A nanobody against a chytrid HSP20-like chaperone

The starting design was a 118-residue nanobody with no settled place on its target, an HSP20-like chaperone from Chytridiomycota incertae sedis. All structures and binding outcomes described here were predicted computationally rather than measured.

The target sequence, possibly one domain of the protein, was: MLAPTVLWAQRTNEIFITIDLMDIENPTVNLTAEKLYFQGRSLGKDYEVELKFFNKIDPEASKQSITPRNAFFILIKEEKEKEYWPRLLEAKGKLHYLKTDFGRWKDEDDDDDVPNPMEGLDFSQVS

The starting nanobody sequence was: QVQLQESGGGLVQPGGSLRLSCIASGRTFSIDAVGWFRQVPGKERTFVSGIEIDDGDTYYVNSVKGRFTISRDRAKNTVYLQMNSLKPEDTAVYYCAAMENGRPFRYWGQGTQVTVSS

Computed backbone of the complex, before any changes:
Amino acid sequence: MLAPTVLWAQRTNEIFITIDLMDIENPTVNLTAEKLYFQGRSLGKDYEVELKFFNKIDPEASKQSITPRNAFFILIKEEKEKEYWPRLLEAKGKLHYLKTDFGRWKDEDDDDDVPNPMEGLDFSQVS
Amino acid sequence: QVQLQESGGGLVQPGGSLRLSCIASGRTFSIDAVGWFRQVPGKERTFVSGIEIDDGDTYYVNSVKGRFTISRDRAKNTVYLQMNSLKPEDTAVYYCAAMENGRPFRYWGQGTQVTVSS
Repeated sequence: MLAPTVLWAQRTNEIFITIDLMDIENPTVNLTAEKLYFQGRSLGKDYEVELKFFNKIDPEASKQSITPRNAFFILIKEEKEKEYWPRLLEAKGKLHYLKTDFGRWKDEDDDDDVPNPMEGLDFSQVS
Repeated sequence: QVQLQESGGGLVQPGGSLRLSCIASGRTFSIDAVGWFRQVPGKERTFVSGIEIDDGDTYYVNSVKGRFTISRDRAKNTVYLQMNSLKPEDTAVYYCAAMENGRPFRYWGQGTQVTVSS
């Protein structure tokens, strides 16, 4: 199986993750406080990725949306009002599939209680 | 530490061009991505363009697509922003920032002023 391109960004209390695969078929998503597991088929190829987080998230408060363009996740950090995570994953080092989501990136000093720009998008709650 | 220095700003007429440079020094091997941001007085810094250092993937905000081109020279530890067809609304202070595993660096250059006057 191949690893998909994964884009990510963070806020004080949220993590945004995009699995950059089109027309995902037969998706399997397993979200826990410690990890996100994704498996699916896209354009005739099978993909799999496991993201073991640096710190914990709240899976019951988190949301996901699978569309023809991608699979998108809004993960709620379990601990609120803490410093940004130094990295997405517990493991150190570079992973070629993990990329910066520049469109959602916000500097830690500029992040506040402004409305989420994703309000009104069609999401399903992750449980 | 990573240190960033911008250069290449200036005054230009509408329709003109400028090339900004962002030179990185220090522990540059830890840089995953470089982004260009711009700030108009009284407003937040906003994203303009970004590049992933290892594979060269590029990103642009919609208002600059087709006019701005980001590129890198890995041998010189330099990222460029070629700005063509400049408009008055592009007037701002331009900053570069380097990313490490998605965490923003606190170190920014001093910024370089771009002024597009009609």

Residues are numbered sequentially along each chain, not by an antibody scheme. Each candidate was made from the template, meaning the best design so far, and compared with it.

The substitution M99R, in the binder's CDR3, lowered predicted affinity. It replaced a flexible hydrophobic side chain with a positively charged one, but neither version was placed reliably enough to trace the loss to a contact.

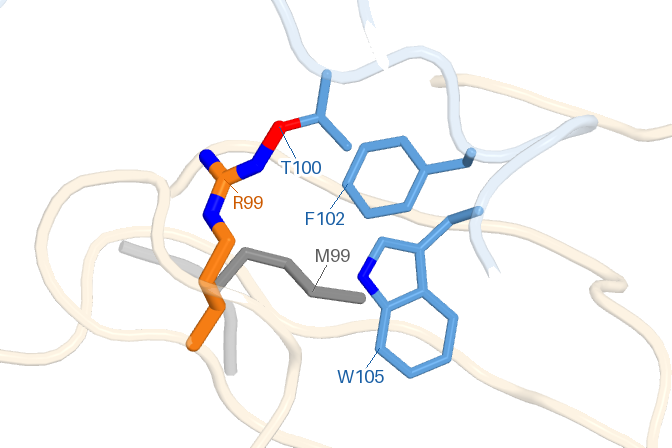
M99R near target Thr100, Phe102 and Trp105, with the old side chain in gray, the new one in orange and target residues in blue. In every panel, a dashed line is a polar contact in that particular model; the description keeps to bonds found in a majority of the models.

G50F, in CDR2, also gave lower predicted affinity. A bulky ring took the place of a residue with no side chain, and the binding mode remained uncertain.

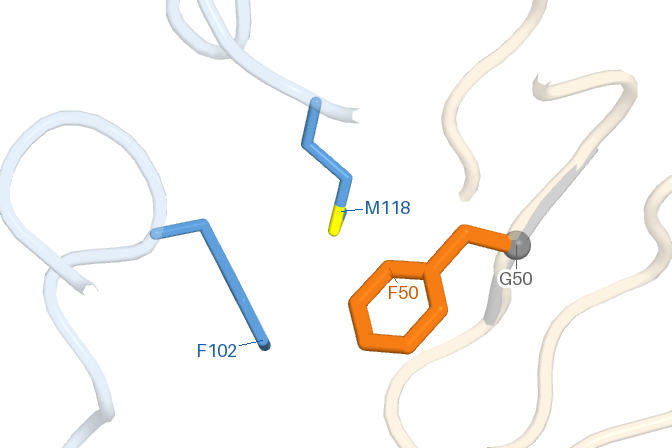
G50F near target Phe102 and Met118, with the old binder overlaid on the new pose.

With G50S, predicted affinity was again lower. Since both a small polar residue and a large aromatic one fared worse than glycine, the position may have had little room for a side chain, although no dependable contacts were available to confirm this.

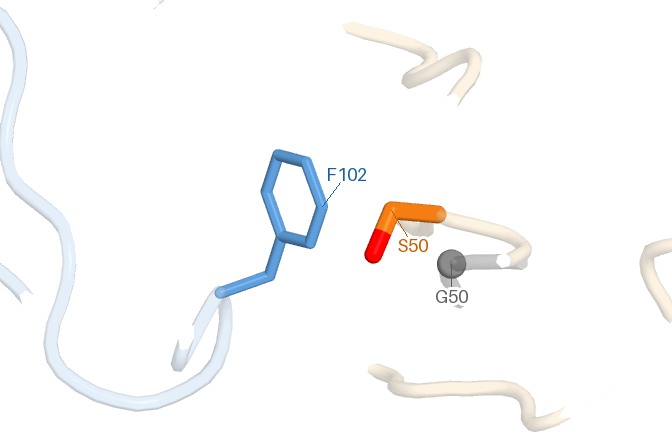
G50S beside target Phe102.

N101V, in CDR3, left predicted affinity about the same. Exchanging a polar amide for a branched hydrocarbon did not give the nanobody a defined site.

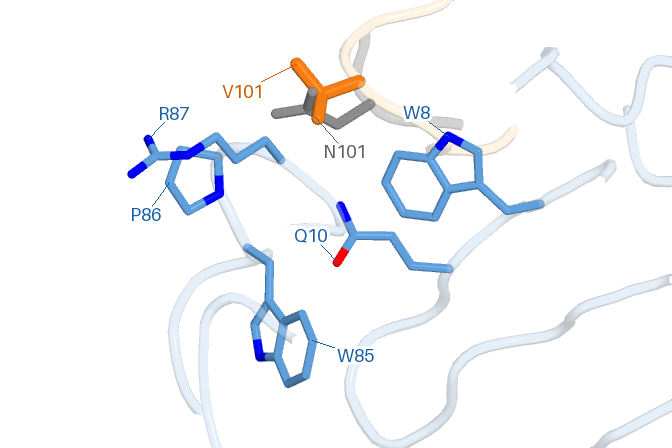
N101V near target Trp8, Gln10, Trp85, Pro86 and Arg87, with the old binder overlaid on the new pose.

The candidate F29S+R103Y+R106E showed little change in predicted affinity. It removed an aromatic ring from CDR1 and made CDR3 considerably less positive, yet its placement stayed unresolved. Opposing effects could have been hidden within the combination.

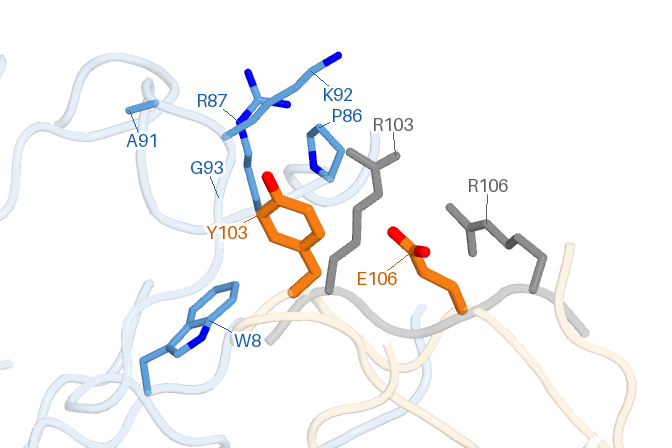
R103Y and R106E near target Trp8, Pro86, Arg87, Ala91, Lys92 and Gly93, with the old binder overlaid on the new pose.

Predicted affinity fell with P104F. Losing proline may have loosened CDR3, but without a trustworthy model of the complex the cause remained open.

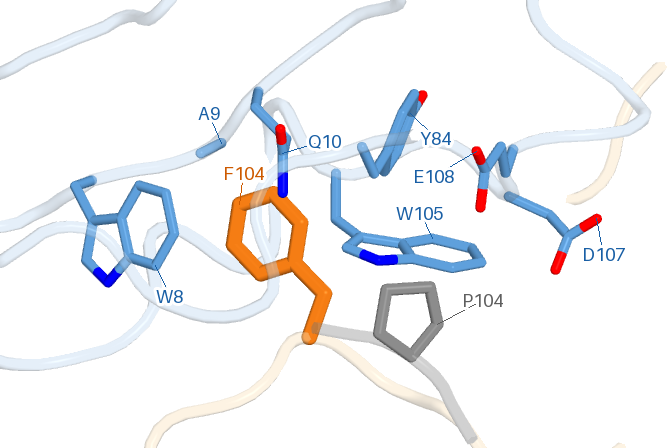
P104F near target Trp8, Ala9, Gln10, Tyr84, Trp105, Asp107 and Glu108.

E52G, in CDR2, made no appreciable difference to predicted affinity. The acidic side chain seemed dispensable in a binder that still lacked a definite orientation.

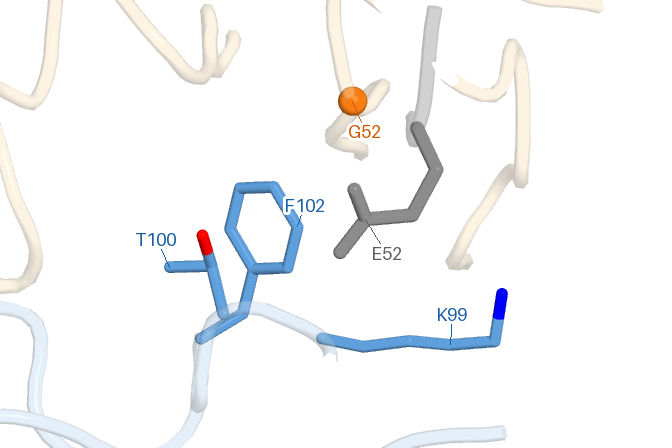
E52G near target Lys99, Thr100 and Phe102.

For F29S+I53V+N101R, predicted affinity was lower. The substitutions touched all three CDRs, and no reliable interface emerged from which to apportion the loss. The starting design remained the template.

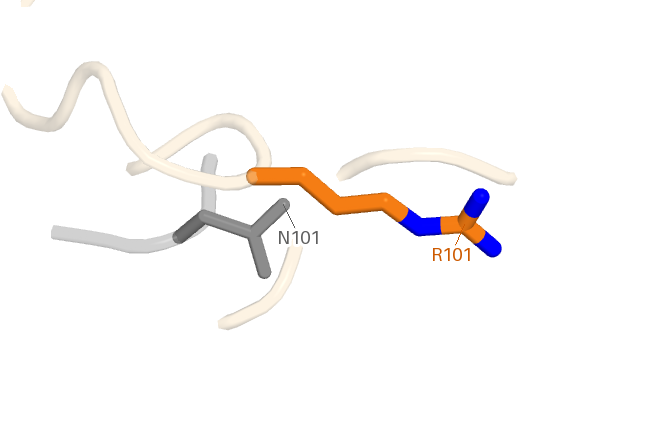
N101R with the old binder overlaid on the new pose and no target residue close enough to be drawn.

N101S raised predicted affinity, and this candidate became the template. The nanobody now had a defined pose, in which the backbone of its Ser101 hydrogen-bonded to target Gln10 and the serine hydroxyl bonded to the backbone of target Pro86. A short polar side chain plausibly let CDR3 approach the target's main chain closely. Valine lacked the hydroxyl, while asparagine and arginine carried their polar groups farther out.

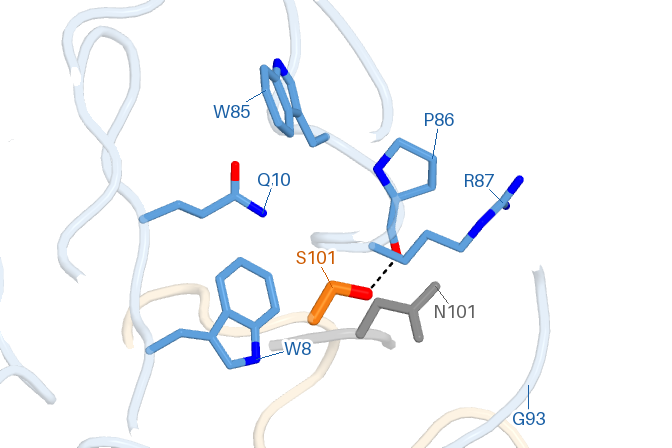
N101S among target Trp8, Gln10, Trp85, Pro86, Arg87 and Gly93.

With E52Y+G102N+F105P, predicted affinity was much higher, and all three substitutions were carried forward. The pose shifted. In CDR2, Glu52 had hydrogen-bonded to both the side chain and backbone of target Thr100. Tyr52 kept the backbone bond and laid its ring against target Lys99 and Phe102, a suitable pairing with the lysine's hydrocarbon stem and a neighbouring aromatic ring.

In CDR3, Gly102 had made a main-chain bond with target Gln10. Asn102 instead paired its backbone with that of target Leu88, hydrogen-bonded through its side chain to the backbone of Leu88, Leu89 and Ala91, and nestled against Leu89, Leu95 and Leu98. An amide, being both donor and acceptor, suits such an exposed stretch of loop. The binder's Pro105 retained contact with target Trp105, but gave up the phenylalanine's main-chain bond to it and the contact with target Phe102.

Elsewhere, binder Asp54 gained a salt bridge to target Lys94, binder Met99 met target Phe102, and binder Glu44 was no longer close to the like charge of target Asp111. Ser101 traded its earlier bonds for one from its backbone to target Trp8. The improvement belonged to the combination and could not be assigned to any one substitution.

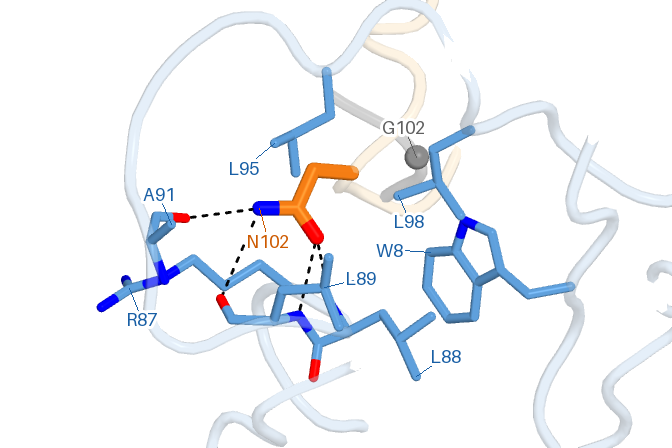
G102N among target Trp8, Arg87, Leu88, Leu89, Ala91, Leu95 and Leu98, with the old binder overlaid on the new pose.

Y52R+R103G+P104N gave far lower predicted affinity. Arg52 preserved the bond to the backbone of target Thr100, but lost contact with Phe102 and brought a positive charge alongside Lys99. Gly103 removed a similar charge conflict with target Arg87, yet also gave up the packing there and only grazed the surface. Asn104 exchanged proline's contact with target Trp8 for hydrogen bonds to Gln10 and the backbone of Trp85. Meanwhile, the binder's Ser101 lost its hold on target Leu98, and its Asn102 left target Leu95. The new polar bonds apparently did not make up for the lost packing and the repulsion at Lys99.

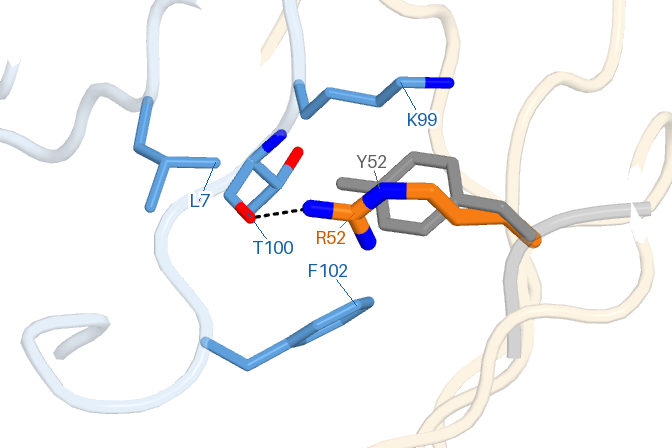
Y52R near target Leu7, Lys99, Thr100 and Phe102.

Y52T sharply lowered predicted affinity. The nanobody adopted a different pose, with Thr52 touching target Phe102 but neither resting on Lys99 nor bonding to Thr100. Threonine kept a hydroxyl, so the tyrosine's reach and broad ring were probably what was missed.

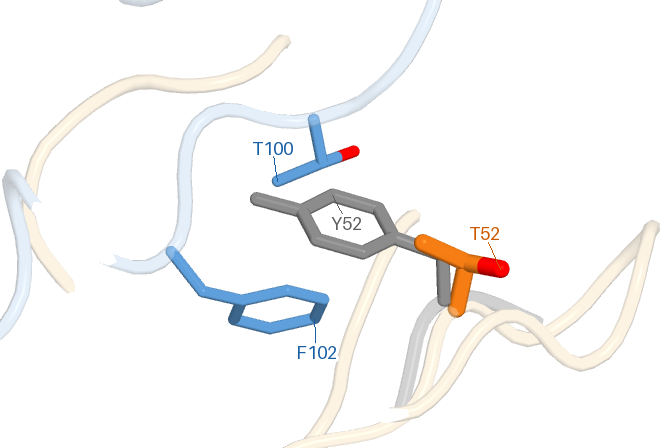
Y52T near target Thr100 and Phe102, with the old binder overlaid on the new pose.

A33Q, in CDR1, gave higher predicted affinity and was retained in the template. Ala33 had simply touched target Phe102. The longer glutamine lay against target Thr100 and hydrogen-bonded to both its side chain and its backbone, while the binder's Met99 lost contact with that threonine. Satisfying these polar groups with a neutral amide was the likely source of the gain.

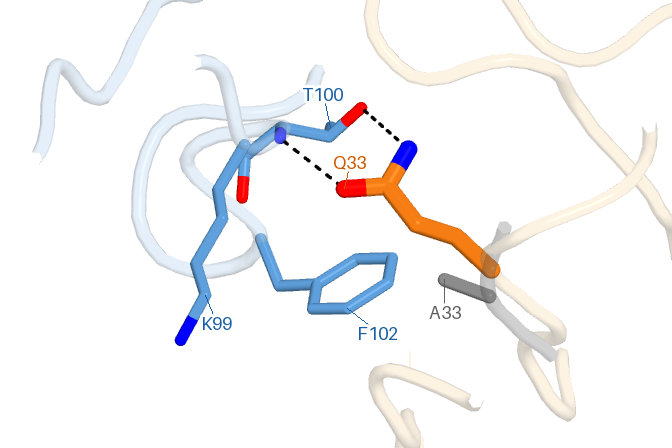
A33Q near target Lys99, Thr100 and Phe102.

Y52R, made alone on this template, produced much lower predicted affinity. Arginine left target Phe102 and the Thr100 backbone and bonded instead to the backbone of His96 and Leu98, still lying against the like-charged Lys99. Binder Asp55 lost its salt bridge to that lysine, and binder Tyr59 moved onto it from target Phe102 and Gly103. New contacts, from binder Phe37 to target Phe102 and through a salt bridge from binder Glu44 to target Lys106, did not compensate. This substitution was thus damaging by itself, probably because it both removed the ring and disturbed the charge pairing around Lys99.

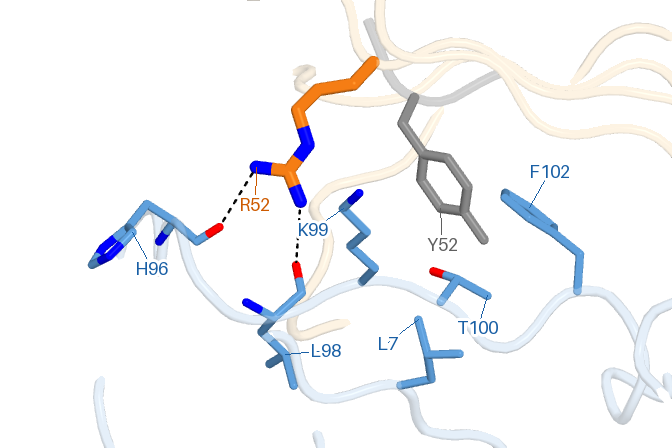
Y52R near target Leu7, His96, Leu98, Lys99, Thr100 and Phe102.

Predicted affinity dropped steeply with Q33L+I51Y+D55K. Leu33 touched target Phe102 but could not reproduce the glutamine's hydrogen bonds to Thr100. In CDR2, Ile51 had only brushed target Phe102, and Tyr51 found no consistent partner. Neither did Lys55, whose reversed charge abolished the salt bridge to target Lys99. Binder Phe37 gained contact with target Phe102, while Tyr59 lost target Gly103. The missing polar interactions offered a reasonable explanation, though their separate costs were unknown.

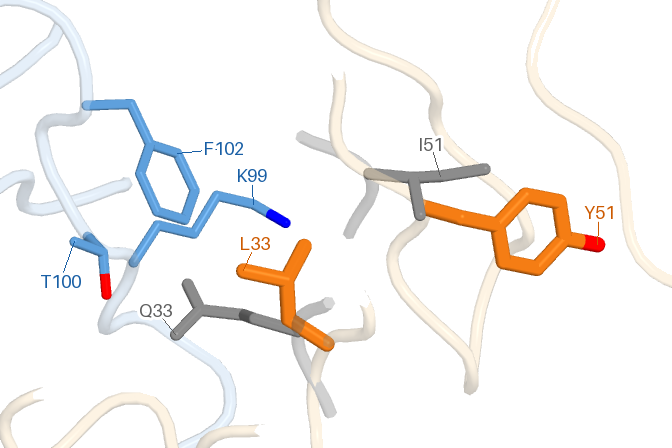
Q33L and I51Y near target Lys99, Thr100 and Phe102.

The best design overall was A33Q+E52Y+N101S+G102N+F105P. Its interface was modelled with confidence, and its predicted affinity was far higher than that of the starting design.

Its sequence was: QVQLQESGGGLVQPGGSLRLSCIASGRTFSIDQVGWFRQVPGKERTFVSGIYIDDGDTYYVNSVKGRFTISRDRAKNTVYLQMNSLKPEDTAVYYCAAMESNRPPRYWGQGTQVTVSS

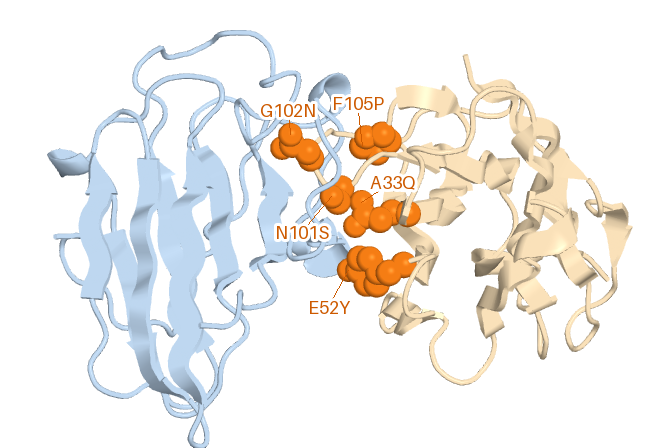
The whole final complex, with the target in pale blue, the binder in pale orange and side chains that differ from the start as orange spheres.

Taken together, the predictions favored a binder that gripped the target strand from Leu98 to Thr100, the loop around Leu88 and the aromatic residues Phe102 and Trp105. They favored a neutral amide at binder position 33 for Thr100, and tyrosine at 52 to span Lys99 and Phe102. In CDR3, they favored a small hydroxyl at 101, which ended up bonded to the backbone of target Leu98. Asparagine at 102, bonded along the loop, and proline at 105, against Trp105, were supported as part of a combination.

Around these positions, the preferred model paired binder Asp54 with target Lys94, and Asp55 and Asp57 with Lys99. Binder Phe47, Tyr59 and Met99 covered target Phe102, while Phe37 and Trp108 met Trp105. Like charges persisted between binder Arg103 and target Arg87 and between binder Glu44 and target Asp110, and neither was tested alone. The predictions disfavored positive charge facing Lys99, a short side chain in place of Tyr52 and a combination that removed the hydrogen bonds at 33. With less structural support, they also weighed against replacing the binder's Gly50, putting arginine at 99 or putting phenylalanine at 104.